Replacements in an antibody Fv against an archaeal THIF-type domain

The target is a THIF-type NAD/FAD binding fold domain-containing protein from a Euryarchaeota archaeon, possibly just one domain of it.

Target sequence: MSQLDGYDVVVVAVDRPVARVLVHNNSERWIDLRCGGDGMIALDYQSDSNLVETMTPLDQAPASCQILGSIKAGNVQMGYALAAAHGAQWLVQNLRELSGLPFRPTPARMYSLTFGELEFPEVPELIAGGDE

Starting heavy and light chains: VH: DVQLQESGPSLVKPSQTLSLTCSVTGDLIRNYRSSWIRKFPGNRLEYMGFVKVSGYTAYNPSLKSRISITRDTSKNQYYLDLNSVTTEDTATYYCANRRGEYWGQGTLVTVSA VL: DIVLTQSPATLSVTPGNSVSLSCRASQSIYEFLHWYQQKSHESPRLLIKYASTLESGIPSRFSGSGSGTDFTLSINSVETEDFGMYFCQQSFALMRTFGGGTKLEIK

The predicted pose of the binder on its target:
């Protein structure tokens, strides 16, 4: 079993922006999992920092993964399960990489079970945590 | 035991490029962020930038068009290039690893005609 | 940029006495504040991480407190090896910044 030598591997699945930013800016290897309705968003430590910052506004209100009223209507949405599966795959592959074992990438993505893979928004190239 | 060592010229002429190397032992730089920090005369520290594990860089906006940080994971080295230097760039340059747990000894670089 | 303001700029103390050093942030940085010591002709040394967590190998006379915008480094019973510069540094923003430093000197 290979040693991780003070290495952080962090999975963020909470809906609080400050907790996300803490992990983004202070952990070496992380994934940030989000869900809503039938969809998921996964960002990780290999994502563009400008994209991550743009998608993590600090004033964002916490939100449920279920669409309002969907449970009462019997229309339960599975975005949370999709996010969980993506996160579990990412974790296994990253732990294999750290152990020197063969692994497959688990890329950052936006996905809807209805619409398939979605494109991330475009972001300015020059954002590095400071605005002018 | 993790050790970092800066190397490069101690004297650079104005308008030239300052190039430094950080050599790391006891850690793999591919596994941790790799940073450059400088200390000016008068004891002011400036975080210049770093390269993340992903290979993406973050630079201090005050340096953005002049700075480049790169790495060679096969040599376990990372590098600082600072273009178009002036006497205001005279400082002691440090490399640092991880969350600032390990620092090199520092190298004084003087920018003078 | 997040500005860190350290006070006082210079603090003169007799060994054996206790001191507190202040760091104030221009915006909330929660607990993402770290303290470094730098003695003459040495590299910076991490003392406190995340406002209050003592780095391994640092004497217990050092302690940190605070959150949000106001942070304090305390040294209980200053020893002669404690004289030097003290810097705070924030890691809340992607681009880290340092405070201007406090010089701790013998009275």
């Amino acid at each position: 079993m290979s040693q991780l030598d003070g290495y952080d591997v962090v999975v963020v699945a909470v809906d609080r922006p400050v907790a996300r930013v803490l992990v983004h800016n202070n952990s070496e290897r992380w994934i940030d999992l989000r869900c809503g309705g039938d969809g998921m968003i996964a960002l990780d430590y290999q994502s563009d920092s400008n994209l991550v910052e743009t998608m993590t506004p600090l004033d964002q209100a916490p939100a449920s993964c279920q669409i309002l009223g969907s449970i009462k209507a019997g229309n339960v949405q599975m975005g949370y399960a999709l996010a969980a599966a993506h996160g579990a795959q990412w974790l296994v592959q990253n732990l294999r990489e750290l152990s020197g074992l063969p692994f497959r990438p688990t890329p950052a993505r936006m996905y809807s079970l209805t619409f398939g893979e979605l494109e991330f928004p475009e972001v300015p190239e020059l954002i590095a945590g400071g605005d002018e | 035991d993790v050790q970092l060592q800066e190397s490069g010229p101690s004297l650079v002429k104005p308008s030239q490029t300052l190039s430094l190397t950080c050599s790391v032992t006891g850690d793999l730089i591919r596994n941790y962020r790799s940073s450059w920090i400088r200390k000016f005369p008068g004891n002011r520290l400036e975080y210049m930038g770093f390269v993340k594990v992903s290979g993406y860089t973050a630079y201090n906006p005050s340096l953005k068009s002049r700075i480049s940080i790169t790495r060679d994971t096969s040599k376990n080295q990372y590098y600082l290039d600072l273009n178009s230097v002036t006497t205001e760039d005279t400082a002691t340059y440090y490399c640092a690893n991880r969350r600032g747990e390990y620092w090199g000894q520092g190298t004084l670089v003087t920018v003078s005609a | 940029d997040i500005v860190l303001t350290q006070s006082p700029a210079t603090l003169s103390v007799t060994p054996g006495n206790s001191v507190s050093l202040s760091c104030r942030a221009s915006q909330s940085i929660y607990e993402f504040l770290h303290w470094y010591q730098q003695k003459s002709h040495e590299s910076p040394r991490l003392l406190i991480k995340y406002a209050s967590t003592l780095e391994s190998g640092i004497p217990s006379r050092f302690s940190g407190s605070g959150s949000g915008t106001d942070f304090t480094l305390s040294i209980n019973s200053v020893e002669t090896e404690d004289f030097g510069m003290y810097f705070c540094q924030q890691s809340f923003a992607l681009m880290r910044t340092f405070g201007g430093g406090t010089k701790l000197e013998i009275k």

Numbering runs sequentially along each chain rather than by an antibody scheme. The starting site centres on the target's helix end at Asn25 and Asn26, with Glu28 just beyond. The light chain covers the helix from Val18 onward, while the heavy chain reaches Tyr7, Asp8 and the stretch from Tyr45 to Ser49. All structures and binding changes here are a computational model's predictions, not observations. Each design is compared with the parent, the best design so far.

The first design is light F32Y. In CDR-L1, Phe32 lies against the target's Leu22 and Asn26. The predicted verdict is inconsequential, so the parent stays. Tyrosine keeps both contacts, and heavy Tyr32 picks up the target's Gly6. The ring probably does the work, with the hydroxyl adding little.

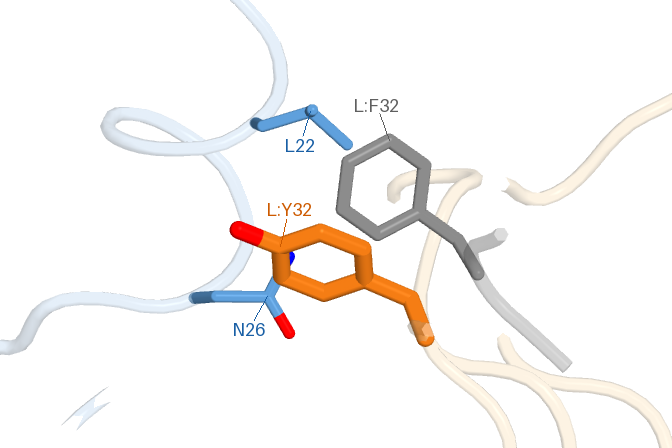
Light F32Y beside target Leu22 and Asn26, with the old side chain gray, the new one orange and target residues blue. The close-ups each come from a single predicted structure, whose polar contacts are dashed; some don't hold up in repeat predictions, and the text doesn't count them.

Next is light F92P, in CDR-L3, where the backbone of Phe92 hydrogen-bonds to the target's Asn25. Predicted binding goes down sharply, and the replacement is dropped. The model cannot place this variant with confidence. Proline removes the amide hydrogen and restricts the backbone, which may spoil the loop shape that meets Asn25, though losing the aromatic ring could also matter.

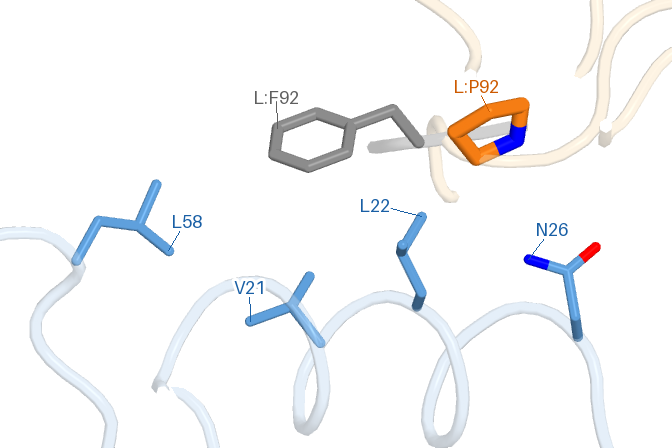
Light F92P with target Val21, Leu22, Asn26 and Leu58.

Light L94Y changes a leucine in the same loop that rests on the target's Asn25. On this prediction, it would make binding weaker, so leucine stays. No reliable pose emerges, leaving only the guess that a long, rigid ring fits this spot poorly.

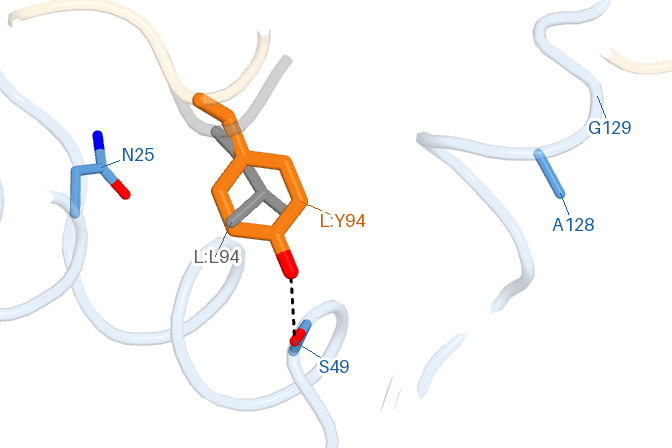
Light L94Y with target Asn25, Ser49, Ala128 and Gly129.

Heavy R99Q alters CDR-H3, where Arg99 forms a salt bridge with the target's Asp8. Under this variant, the interaction is predicted to be favoured, and it becomes the parent. Glutamine gives up the bridge and hydrogen-bonds to the backbone of the target's Asn26. A shorter, neutral amide may suit the helix end better than a long, charged side chain that is costly to hold still and strip of water.

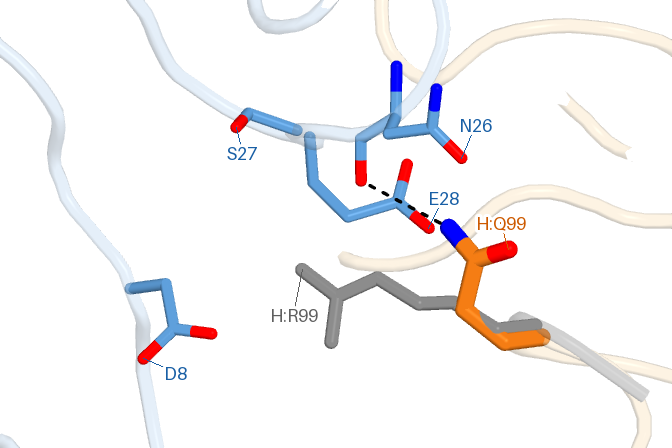
Heavy R99Q with target Asp8, Asn26, Ser27 and Glu28.

Light R96L replaces a CDR-L3 arginine that hydrogen-bonds to the backbone of the target's Asn25. The computed verdict is detrimental, and arginine is kept. Leucine finds no stable contact. Heavy Asp27 gains a hydrogen bond to the target's Tyr7, and heavy Arg33 to its His24 and Ser27 backbones, while heavy Tyr32 and Ser54 lose theirs to Gly6 and Tyr45. Carbonyls at a helix end lack partners within the helix, so losing a donor here is a plausible cost.

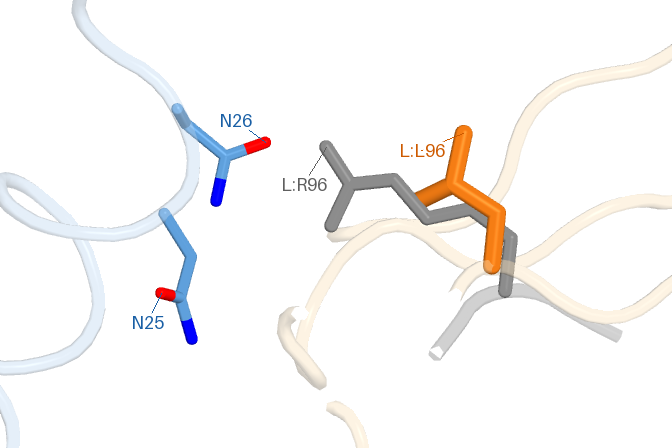
Light R96L with target Asn25 and Asn26.

In light Y30W, the outgoing CDR-L1 tyrosine sits on the target's Val18. Binding is expected to go down, and the parent is unchanged. Tryptophan touches both Val18 and Leu22, and light Phe92 now reaches Val18 too. These added contacts do not explain the loss.

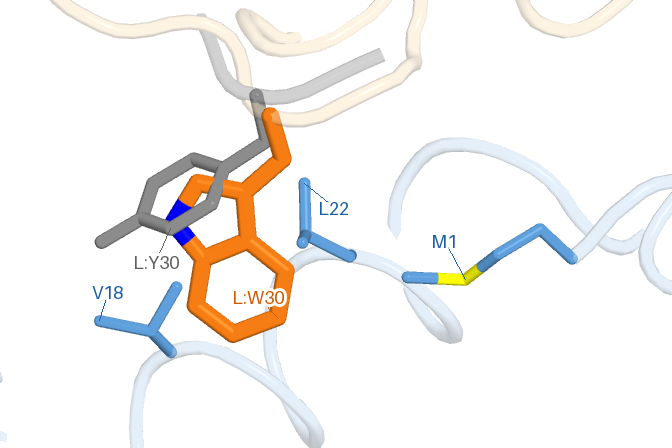
Light Y30W with target Met1, Val18 and Leu22.

Heavy Y32P falls in CDR-H1, where Tyr32 leans on the target's Tyr7 and hydrogen-bonds to the Gly6 backbone. The prediction is much weaker binding, so it is set aside. Proline only grazes the target's Glu28, and the pose moves. Both tyrosine contacts are gone, and the constrained backbone may disturb neighbouring heavy Arg33, which pairs with Glu28.

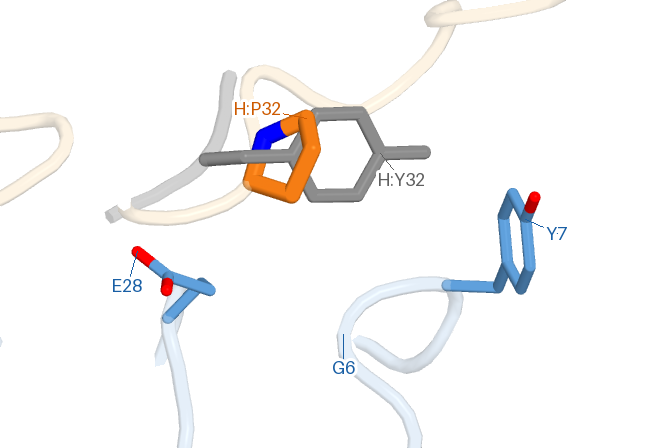
Heavy Y32P with target Gly6, Tyr7 and Glu28.

Heavy V53I is in CDR-H2, where valine nestles against the target's Glu28 and Tyr45. The modelled interaction is favoured, and this design is the new parent. Isoleucine keeps the same partners, although heavy Tyr32 loses its bond to the target's Gly6. The extra carbon probably fills the space beside the Tyr45 ring more snugly while preserving valine's branched shape.

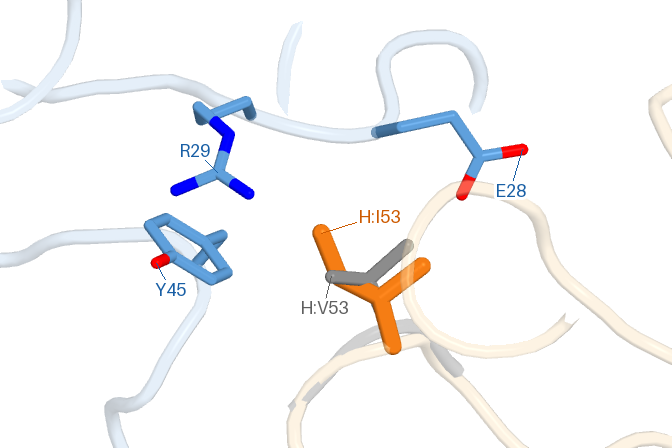
Heavy V53I with target Glu28, Arg29 and Tyr45.

Heavy Y56L lies further along CDR-H2, where the parent's tyrosine covers the target's Ser47 and Asp48. The predicted verdict is beneficial, and it joins R99Q+V53I in the parent. Leucine instead contacts Asp131, in the target's C-terminal tail. Heavy Thr57 and Tyr59 form backbone-to-backbone hydrogen bonds with the tail's Gly130 and Ala128. Heavy Tyr32 regains its Gly6 bond, while light Phe32 loses touch with Asn26. The smaller side chain seems to let the tail lie along CDR-H2 like an added strand.

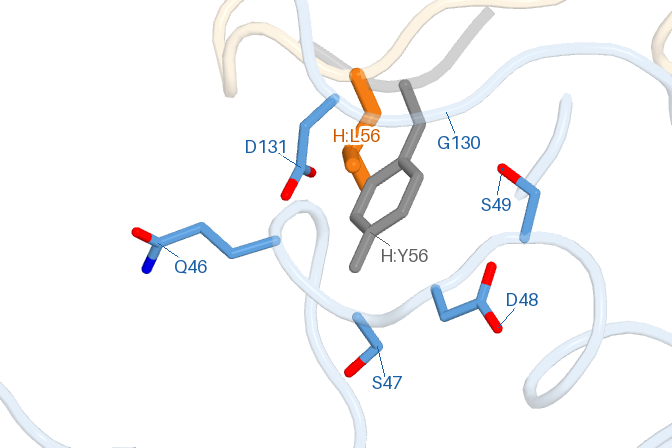
Heavy Y56L with target Gln46, Ser47, Asp48, Ser49, Gly130 and Asp131.

Heavy N31R changes a CDR-H1 asparagine lying against the target's Tyr7. Predicted binding stays about where it is, and asparagine remains. Arginine makes the same contact, and its charge apparently finds no useful partner.

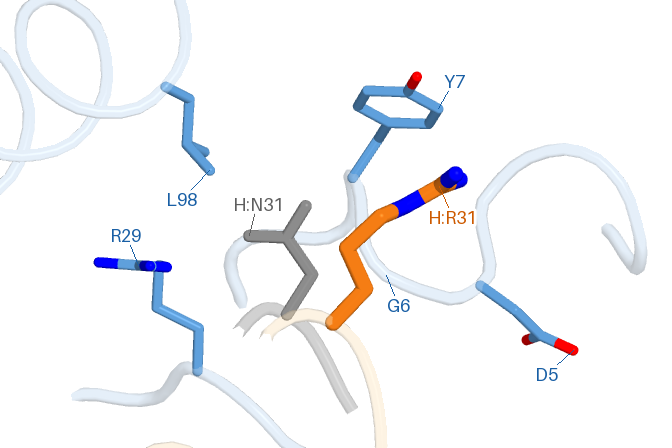
Heavy N31R with target Asp5, Gly6, Tyr7, Arg29 and Leu98.

Light Y30E returns to the tyrosine on the target's Val18. On this prediction, binding would be weaker, so it is not carried forward. Glutamate contacts Val18 and Leu22, while light Phe32 gains the target's Asn26 and light Phe92 its Leu22. Heavy Thr57 and Tyr59, however, lose their hydrogen bonds to the tail. A carboxylate is a poor match for a greasy helix face, but tryptophan also loses here, suggesting that tyrosine's particular fit matters.

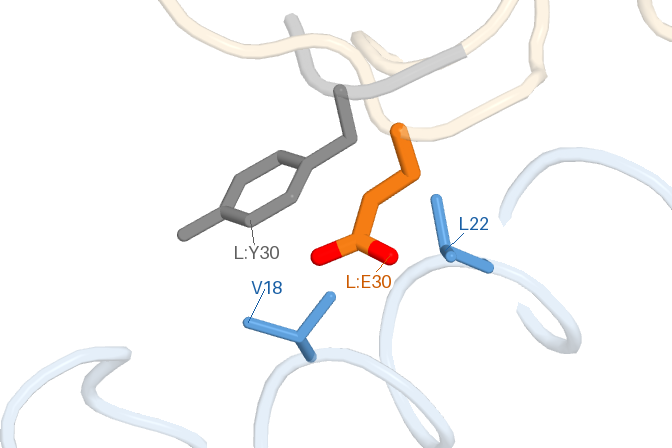
Light Y30E with target Val18 and Leu22.

Heavy T57D replaces a CDR-H2 threonine whose backbone and side chain both hydrogen-bond to the target's Gly130 backbone. The interaction is predicted to be disfavoured, and threonine stays. Aspartate preserves both bonds, but heavy Tyr59 no longer rests on the target's Ala128, and heavy Tyr32 and Arg33 lose their bonds to Gly6 and Ser27. Aspartate favours strands less than threonine does, and its charge may repel the acidic tail.

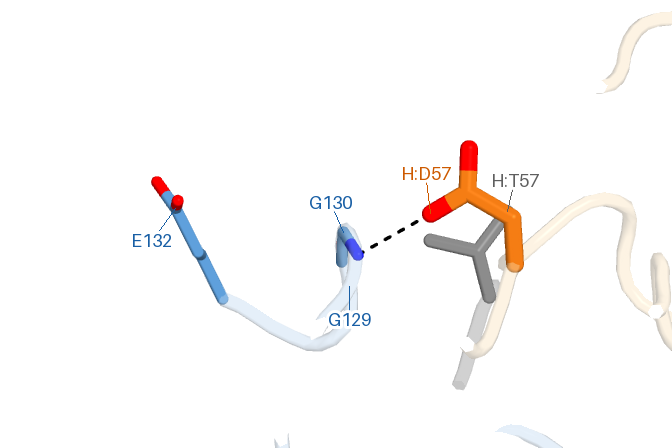
Heavy T57D with target Gly129, Gly130 and Glu132.

Light A93S changes a CDR-L3 alanine that only brushes the target's Asn25. The computed verdict is inconsequential, leaving the parent as it is. Serine is just as peripheral, so its hydroxyl probably has little to engage.

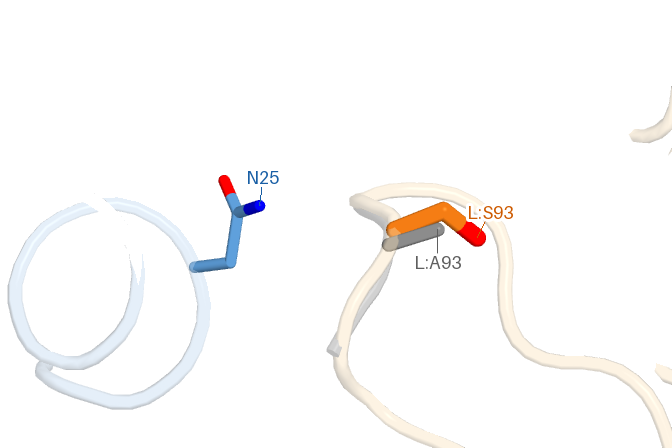
Light A93S with target Asn25.

Heavy N31W revisits the asparagine beside the target's Tyr7. Binding is expected to stay roughly level, and the replacement is not adopted. Tryptophan keeps Tyr7 and also reaches the target's Leu98. Together with the arginine result, this suggests a tolerant edge position where extra bulk earns little.

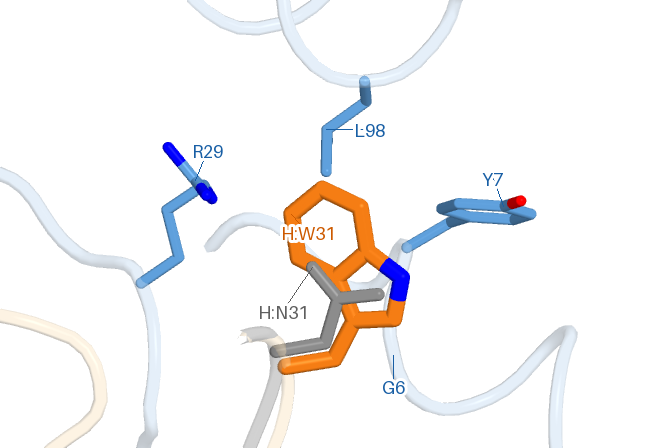
Heavy N31W with target Gly6, Tyr7, Arg29 and Leu98.

The best design overall carries heavy R99Q+V53I+Y56L with the original light chain. It is predicted to bind far better than the start, with moderate confidence in the modelled interface.

Final heavy and light chains: VH: DVQLQESGPSLVKPSQTLSLTCSVTGDLIRNYRSSWIRKFPGNRLEYMGFVKISGLTAYNPSLKSRISITRDTSKNQYYLDLNSVTTEDTATYYCANRQGEYWGQGTLVTVSA VL: DIVLTQSPATLSVTPGNSVSLSCRASQSIYEFLHWYQQKSHESPRLLIKYASTLESGIPSRFSGSGSGTDFTLSINSVETEDFGMYFCQQSFALMRTFGGGTKLEIK

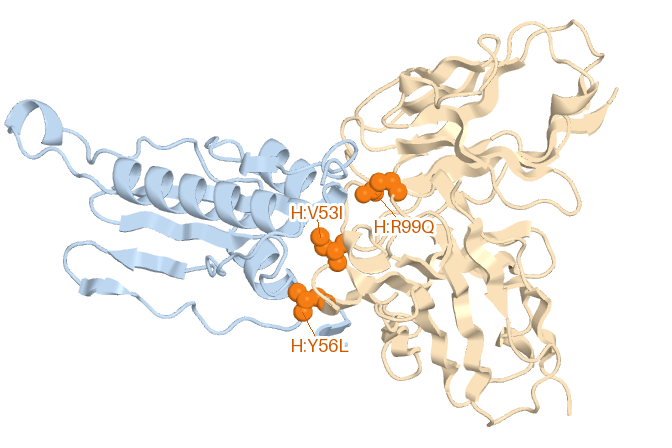
The final complex, with the target pale blue, the binder pale orange and side chains that differ from the start as orange spheres.

The predictions favour a binder that supplies hydrogen bonds around the target's Asn25 and Asn26, through heavy Gln99, light Arg96, light Ser91 and the light Phe92 backbone. The helix face at Val18 and Leu22 suits tyrosine at light 30 and phenylalanine or tyrosine at light 32. Heavy Tyr32 holds the target's Gly6, heavy Arg33 pairs with Glu28, and a branched hydrophobe at heavy 53, preferably isoleucine, sits against Tyr45.

They also favour engaging the target's tail, with leucine at heavy 56, threonine at heavy 57 and backbone pairing through heavy 57 and 59. In the final model, heavy framework residues Lys64 and Arg71 add salt bridges to the target's Glu125 and Glu132. Heavy 31 and light 93 tolerate the replacements tried without clear gain. The predictions argue against proline at light 92 or heavy 32, acidic residues at light 30 or heavy 57, larger rings at light 30 or 94, and a hydrophobe in place of the donor at light 96.